Target, 5-carboxymethyl-2-hydroxymuconate delta-isomerase from Pseudomonadota: MPNVIIEVSHDHLISQPDNLLARVNDTLWQSGNFKLQSDIKSRIYYPNHALVGLTDSGDEAFVMAHFYLMPGRDDATIQSLAQRIADAIKAHLQQFESEVPVGSLQICVNSTTLSANYVKQYVEFK

Starting design, an 85-residue minibinder: NPNLTPQERQRAEKDRRFNRAVMRRQLRLLEAAAPSATGQQRRDNESDIRTVIRLLGMVEAEADPDDVYAQFIALLRAIKARQQQ

Co-folded model of the target and the binder:
């Protein structure tokens, strides 16, 4: 842990998605809250169907980030980490605004603290 | 394309719907700007409108949605670059 799962309402809406994932992982790393860079994992998914509001106007889109972390951090720290993710997504969209075809986009970040029952294994292949 | 899997056809359909929606939005913006456009701005606006209409025709003809999207983004970049000059 931590893990970030990013849902984007429409395919190709995010330019250079590998660079977005790198920016998200970097802002979490630079927060000083994690001990090992390789523990930070992120990915992007696209739902088969998405809608903002009541009609498909072409004007609105969303990014929904699901942020998972181990228990033990206070609410202010969790909020600060979630804000870092939102800010990284926003900065990336602003960097590539000439490639954004919608009029507005909502950036949502939900934080989930895992139970102590989380299991992690490390495997090497030679 | 008859070689697409069901999942690939579903994704292409989603992409065509998105392309149609964002291109129709851009057409509305270009048409709203037309009454106040003069000189080179008018010629560019008329050319941009023709391009969006052509791309919408390609959407309805089921052209590859990735190719249509790439052409639309190129137009959007050109429009935004002119706005910055």
């Amino acid at each position: 842990m931590p893990n970030v799962i990013i849902e984007v309402s429409h395919d190709h809406l995010i330019s250079q998605p590998d660079n977005l994932l790198a920016r998200v992982n970097d802002t979490l790393w630079q927060s000083g809250n994690f001990k090992l860079q390789s523990d930070i994992k992120s990915r992007i998914y696209y739902p088969n169907h998405a809608l903002v509001g009541l009609t498909d106007s072409g004007d609105e889109a969303f990014v929904m980030a699901h942020f998972y972390l181990m228990p033990g951090r206070d609410d202010a720290t969790i909020q600060s980490l979630a804000q870092r993710i939102a800010d990284a997504i926003k900065a990336h969209l602003q960097q590539f605004e000439s490639e954004v075809p919608v009029g507005s986009l909502q950036i949502c970040v939900n934080s989930t603290t895992l139970s102590a029952n989380y299991v992690k294994q490390y495997v090497e292949f030679k | 394309n008859p070689n697409l899997t069901p999942q690939e056809r579903q994704r292409a359909e989603k992409d065509r719907r998105f392309n149609r929606a964002v291109m129709r939005r851009q057409l509305r913006l270009l048409e709203a700007a037309a009454p106040s456009a003069t000189g080179q701005q008018r010629r560019d606006n008329e050319s941009d409108i023709r391009t969006v209409i052509r791309l919408l025709g390609m959407v309805e003809a089921e052209a590859d949605p990735d190719d249509v999207y790439a052409q639309f983004i190129a137009l959007l970049r050109a429009i935004k670059a002119r706005q910055q000059q």

All structures and effects on binding described here were computed, and none was measured.

## Candidate 1: F18M

F18, in the binder's helix 1, lay against target H10, P101 and V102. With methionine there, the candidate scored level with the starting design, which remained the working design.

M18 touched target S9 and H10 but left P101 and V102. Binder R11 gained contact with target D11 and hydrogen bonds to the backbone of Y46 and P47, which may have offset that loss.

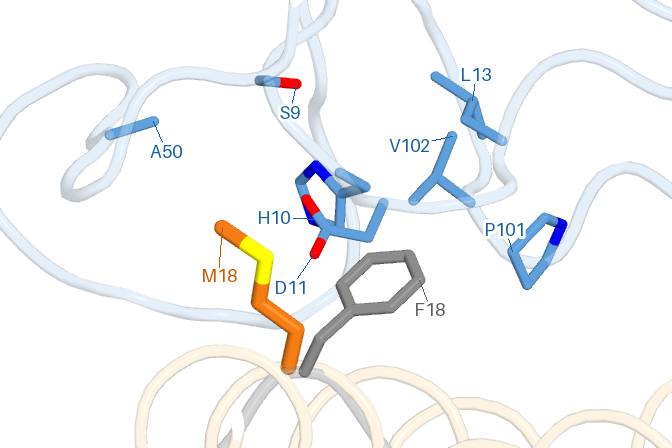
F18M near target H10, P101 and V102, with the old side chain in gray, the new one in orange and target residues in blue. In every panel, a dashed line is a polar contact in that particular model; the description keeps to bonds found in a majority of the models.

## Candidate 2: R25Q

Binder R25, also in helix 1, formed a salt bridge with target D59 and a hydrogen bond to the backbone of P101. The glutamine variant was a far poorer predicted binder and was dropped.

The model could not place it reliably on the target. Glutamine is shorter than arginine and uncharged, so it probably could not tie these two target loops together.

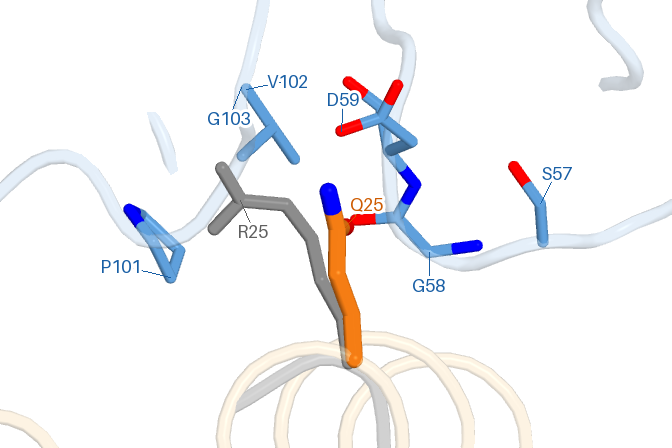
R25Q, overlaid on the earlier design's pose, near target D59 and P101.

## Candidate 3: Q10I

In helix 1, the binder's Q10 made a hydrogen bond to target H49. Isoleucine in its place made the candidate more likely to bind, by the model, and this became the working design.

I10 gave up the hydrogen bond and rested against target N48. An exposed hydrogen bond competes with water, so covering part of this loop with a branched side chain may have been worth more.

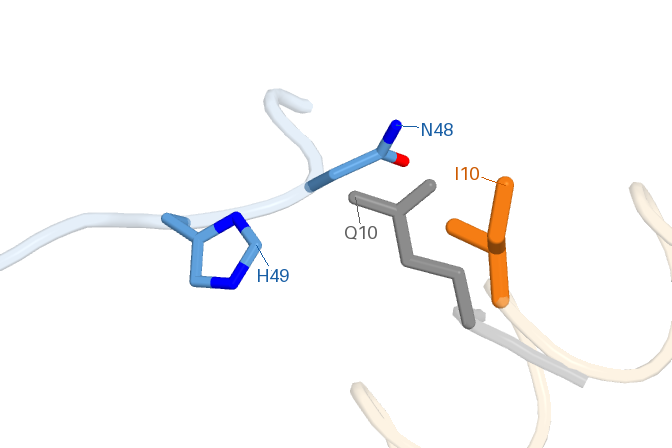
Q10I beside target N48 and H49.

## Candidate 4: F18Y

In the working design, binder F18 nestled among target H10, H12, L13 and P101. Tyrosine, which adds a hydroxyl to the ring, scored below it and was not kept.

Y18 held the first three contacts but lost P101, while binder R17 gained a hydrogen bond to target H49. Since methionine had been tolerated even without P101, the likelier problem was a polar hydroxyl in a partly buried spot.

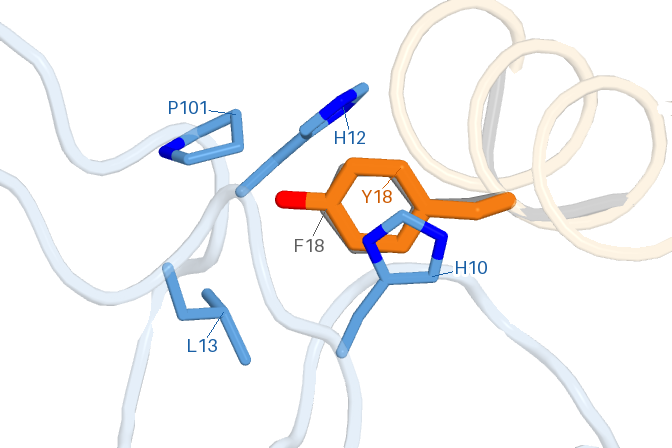
F18Y among target H10, H12, L13 and P101.

## Candidate 5: K14R + R17K

These mutations exchanged two basic residues in helix 1. Binder K14 had leaned on target H10 and N48, and binder R17 had hydrogen-bonded to the N48 backbone. The candidate was about as likely to bind, by the model, and the working design stood.

R14 kept both contacts and added a salt bridge to target D11, while K17 traded the hydrogen bond for contact with target D56. Binder R28 also paired with target D59. The new charge pairs brought no net gain, perhaps because they were exposed to water.

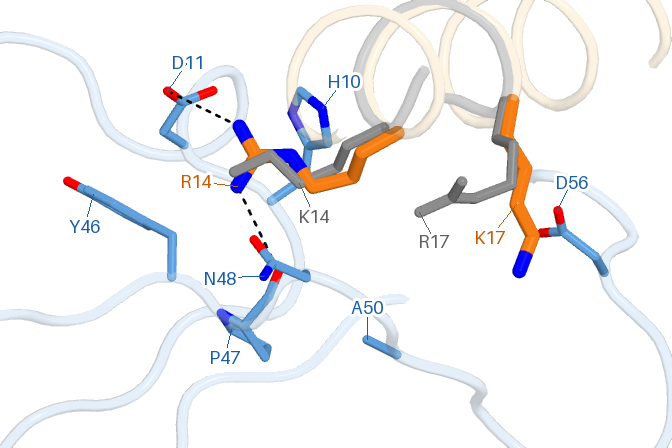
K14R + R17K near target H10, D11, N48 and D56.

## Candidate 6: L76F

L76, in the binder's helix 3, touched only target P101. The phenylalanine variant was a better predicted binder and took over as the working design.

F76 spread across target S98, V100 and P101. Binder F72 also reached P101 as F18 lost it, and binder R28 formed a salt bridge with target D59. The broad ring probably covered the nonpolar valine and proline more fully than leucine could.

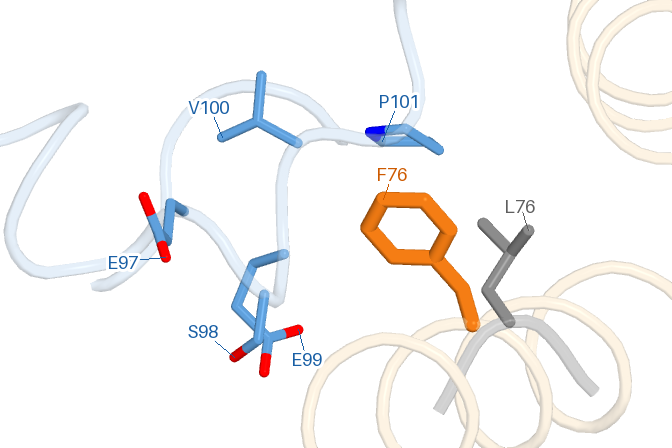
L76F against target S98, V100 and P101.

## Candidate 7: I10T + K80R

Binder I10 rested on target N48, and K80, in the binder's helix 3, only grazed target E97 and S98. Mutating both left the candidate scoring about the same as the working design, and neither change was adopted.

T10, branched like isoleucine, still met N48, and R80 made a salt bridge with E97. Either both mutations were close to neutral or their effects cancelled.

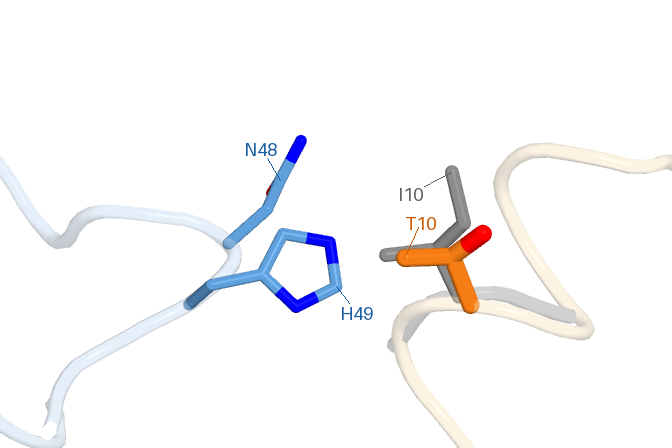
I10T beside target N48 and H49.

## Candidate 8: I10Q + I73M

This candidate restored the binder's original Q10, replacing the isoleucine that lay on target N48, and mutated I73 in helix 3, which lay across target E99 and P101. By the model it was less likely to bind, so it was set aside.

Q10 hardly reached N48. M73 kept both of isoleucine's contacts, though binder F72 lost P101. Undoing Q10I was a plausible cause, given candidate 3, but M73 was not tested alone.

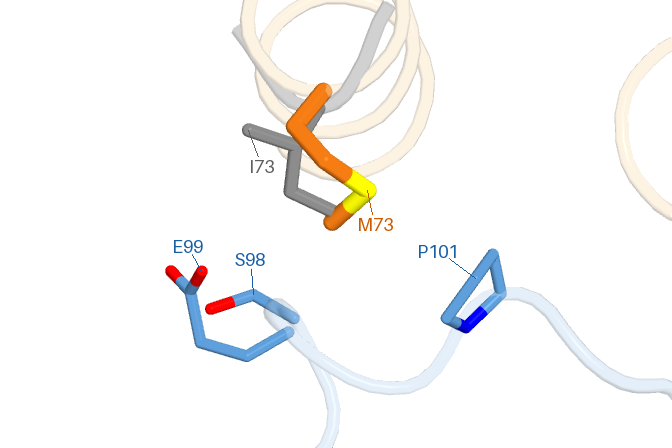
I73M near target E99 and P101.

## Candidate 9: A21L + R77I

The binder's A21, in helix 1, just brushed target S57 and G58. Its R77, in helix 3, touched target S98 and formed a salt bridge with E99. The pair scored far below the working design and was discarded.

No dependable bound arrangement was predicted. Leucine may have crowded the loop at G58, and isoleucine could not replace a charge pair; either or both could have been responsible.

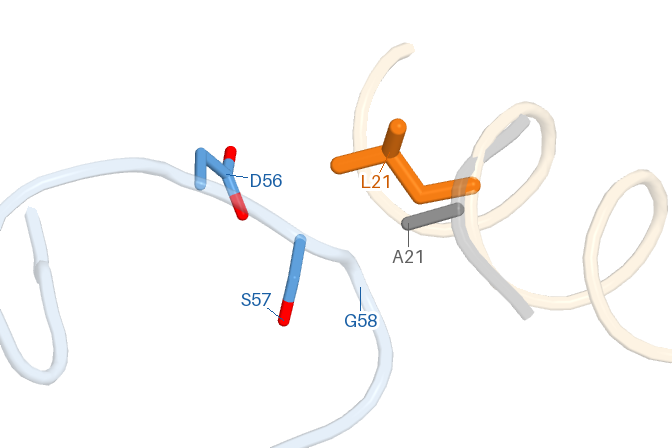
A21L facing target D56, S57 and G58.

## Candidate 10: V22A + I73A

Binder V22 and I73 met target P101 from helices 1 and 3, and I73 also touched target E99. Trimming both to alanine produced a much poorer predicted binder, which was not carried forward.

A22 still reached P101 and binder F18 regained it, but A73 had no lasting contact with the target. The loss of nonpolar bulk around the proline was the likely cause, although the two mutations could not be weighed separately.

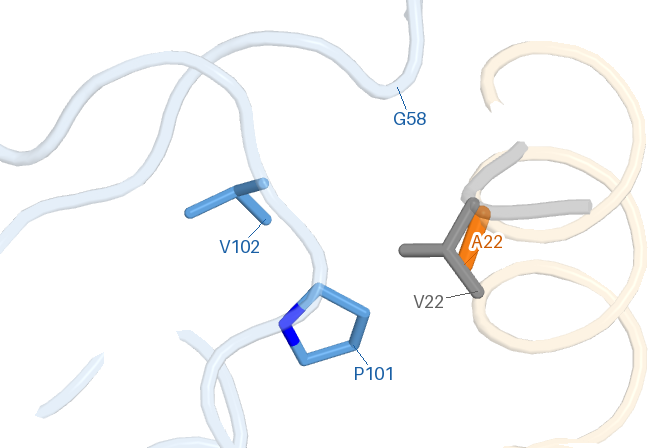
V22A near target G58, P101 and V102.

## Candidate 11: K14A + I73M

Binder K14 touched target H10 and N48 and hydrogen-bonded to the backbone of S9 and P47, while binder I73 covered target E99 and P101. With both mutations the candidate scored above the working design and replaced it.

A14 touched only N48, and M73 kept isoleucine's two partners. Binder R11 exchanged its salt bridge with target D11 for hydrogen bonds to target H10, N48 and the P47 backbone. Binder F72 lost target P101, and F76 lost target S98. Removing the lysine may have made room for R11, but neither mutation was tested by itself.

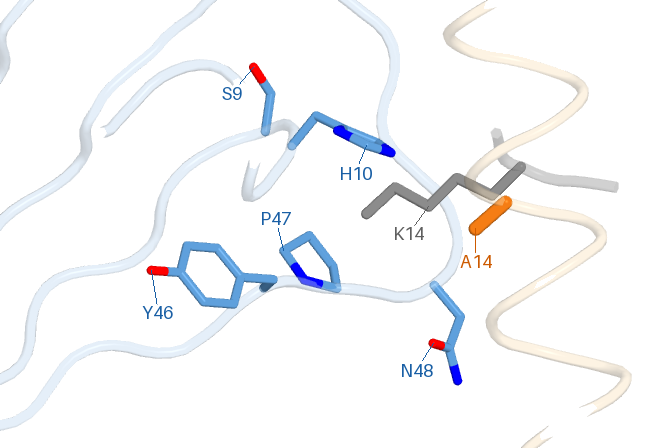
K14A near target S9, H10, P47 and N48.

## Candidate 12: A21Q + R25T

Binder A21 skimmed target D56, S57 and G58. Binder R25 lay along target G58, D59 and V102, with its salt bridge to D59 and hydrogen bond to the P101 backbone. The double mutant was far less likely to bind, by the model, and was rejected.

Its position on the target was uncertain. Losing R25 could have been enough, as in candidate 2, so this said little about glutamine at binder position 21.

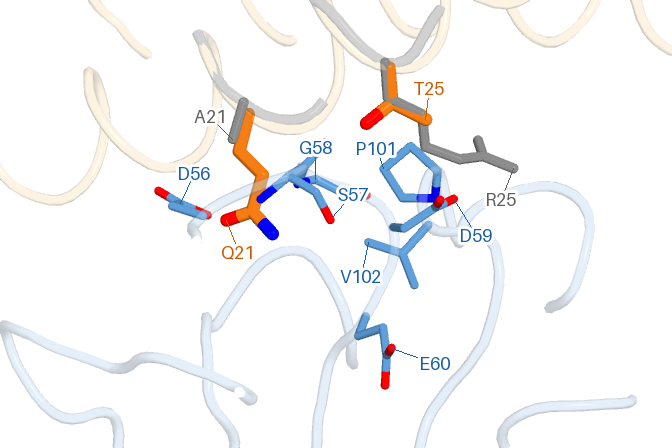
A21Q + R25T, overlaid on the earlier design's pose, near target S57, G58, D59 and P101.

## Candidate 13: D15S

D15, in the binder's helix 1, hydrogen-bonded to target H10 but sat close to the like charge of target D11. Serine there gave a poorer predicted binder, and the aspartate stayed.

S15 made only slight contact with H10, although the binder's backbone at A14 gained a hydrogen bond to it. Binder R11 returned to target D11, losing its hydrogen bonds to target H10, P47 and N48. That network apparently mattered more than relieving the repulsion.

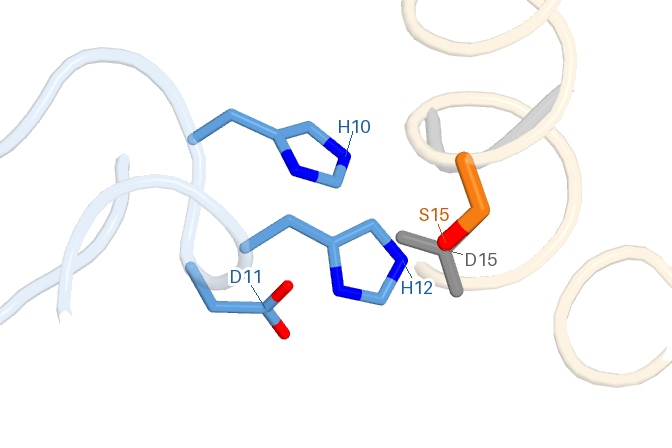
D15S near target H10, D11 and H12.

## Candidate 14: F18T + Y69T

Binder F18 contacted target H10, H12, L13 and P101, and Y69, in the binder's helix 3, contacted target H12 and P101. The candidate with two threonines scored well below the working design, by a large margin, and was dropped.

T18 kept only H10, and T69 only H12. Binder R11 and D15 lost their hydrogen bonds to target H10, and R25 lost its bond to the P101 backbone. New contacts from binder F72, F76 and R77 to target P101, S98 and E99 did not compensate. The threonines were probably too small to fill the space between the target's histidines and proline.

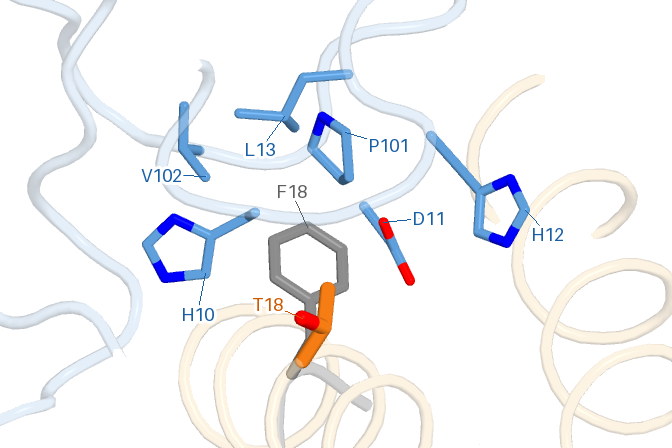
F18T near target H10, H12, L13 and P101.

## Candidate 15: Y69I + F76L

In helix 3, binder Y69 spanned target H12 and P101, and F76 covered target V100 and P101. Replacing both rings made the candidate much less likely to bind, by the model, so the working design was unchanged.

I69 retained only H12 and L76 only P101, and binder R25 again lost its hydrogen bond to the P101 backbone. Nonpolar character alone seemed insufficient without the reach of the rings. Candidate 6 had already favored F76 over leucine, leaving the share due to Y69I unclear.

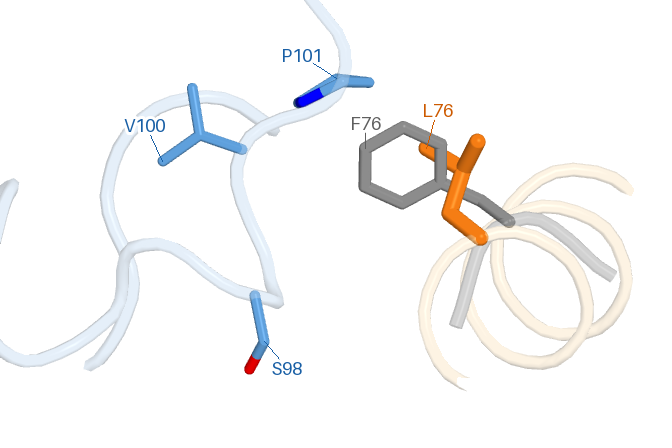
F76L near target S98, V100 and P101.

## Candidate 16: F76M

Here the binder's F76, which lay over target V100 and P101, was mutated alone. Methionine scored below phenylalanine and was not taken up.

M76 found no stable contact with the target, and binder R11 lost its hydrogen bond to target H10. As with leucine, this suggested that the patch suited a flat, rigid ring more than an aliphatic chain.

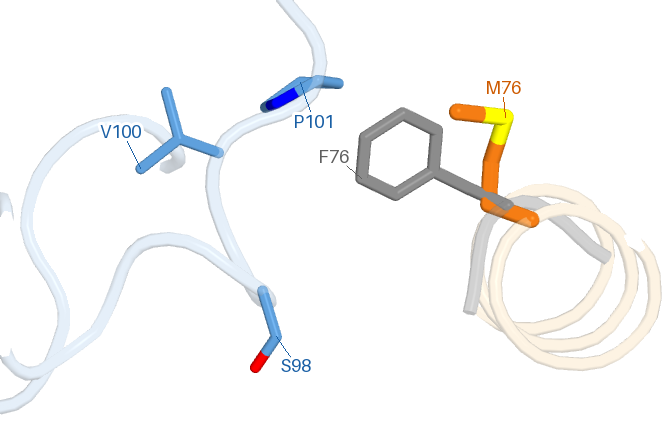
F76M near target S98, V100 and P101.

## Candidate 17: M23L

M23, in the binder's helix 1, had no consistent contact with the target. The leucine variant was neither a better nor a poorer predicted binder, and M23 was retained.

L23 also stayed clear of the target, though binder F72 regained contact with target P101. A conservative swap away from the interface would be expected to matter little.

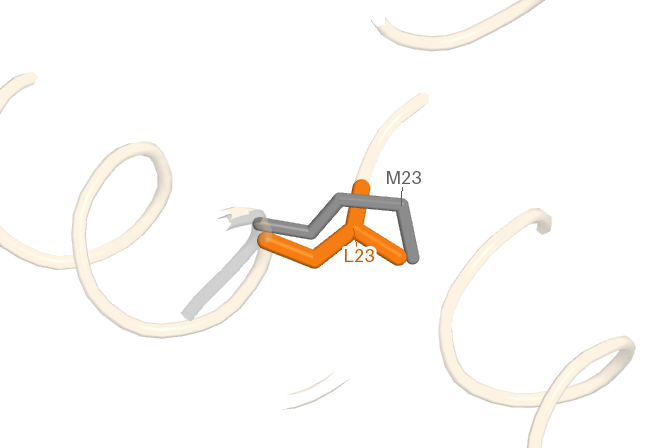
M23L, with no target residue close enough to be drawn.

## Candidate 18: M73N + F76S

Binder M73 lay against target E99 and P101, and binder F76 against target V100 and P101. With asparagine and serine in their places, the candidate was a far poorer predicted binder and went no further.

The model settled on no trustworthy placement. Two smaller polar side chains probably stripped much of helix 3's nonpolar cover from the valine and proline.

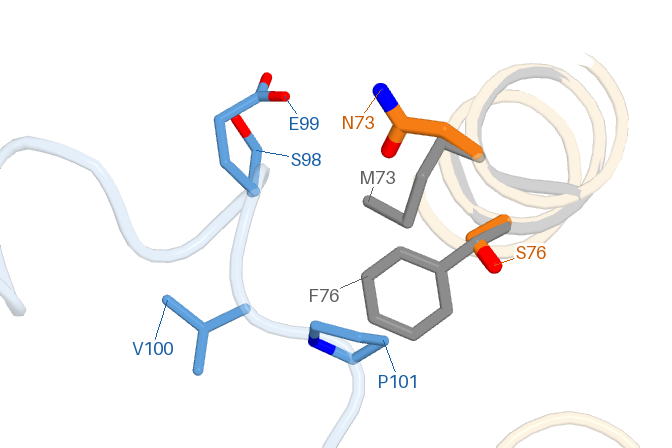
M73N + F76S, overlaid on the earlier design's pose, near target E99, V100 and P101.

## Candidate 19: Q7E

Q7, early in the binder's helix 1, made only a glancing contact with target N48. Glutamate scored on a par with it, and the working design stayed as it was.

E7 made no persistent target contact. At this edge of the interface, the added charge probably faced water.

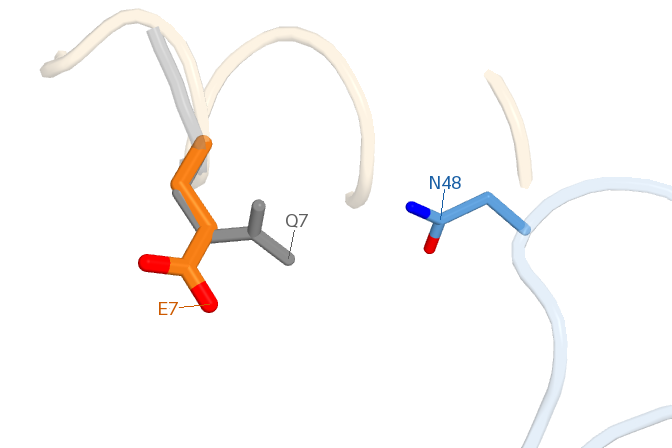
Q7E near target N48.

## The final design

The best design was candidate 11, carrying Q10I + K14A + I73M + L76F. It was a far better predicted binder than the starting design, and its interface was modelled with confidence.

Final sequence: NPNLTPQERIRAEADRRFNRAVMRRQLRLLEAAAPSATGQQRRDNESDIRTVIRLLGMVEAEADPDDVYAQFMALFRAIKARQQQ

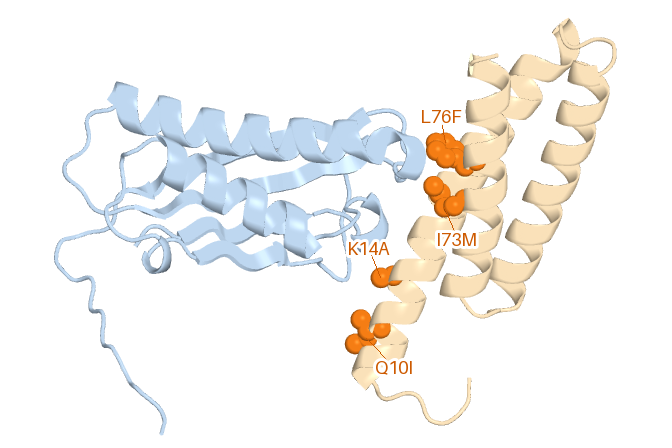
The final complex, with the target in pale blue, the binder in pale orange and side chains that differ from the start as orange spheres.

## What the target wants

The predictions favored a nonpolar cluster around target P101, formed by binder F18, V22, Y69, M73 and F76. Phenylalanine did best at position 76, where it also covered target V100. Position 18 accepted phenylalanine or methionine, but tyrosine cost it. The case for Y69, V22 and a sizeable nonpolar residue at 73 rested on paired mutations only.

Among the binder's polar residues, the predictions most clearly favored R25, linking target D59 to the P101 backbone. They also favored D15 for its hydrogen bond to target H10, despite the nearby negative charge. Along target N48, they preferred isoleucine to glutamine at binder position 10, and a small residue at 14 may have helped R11 make its hydrogen bonds. Binder positions 7 and 23 tolerated conservative changes.

The changes to avoid, by the model, were replacing R25 with a shorter neutral residue and putting small or polar side chains around target P101. Enlarging binder A21 and removing the salt bridge from R77 to target E99 were suspect, though neither was isolated. Extra salt bridges to target D11 or E97 came with no predicted gain.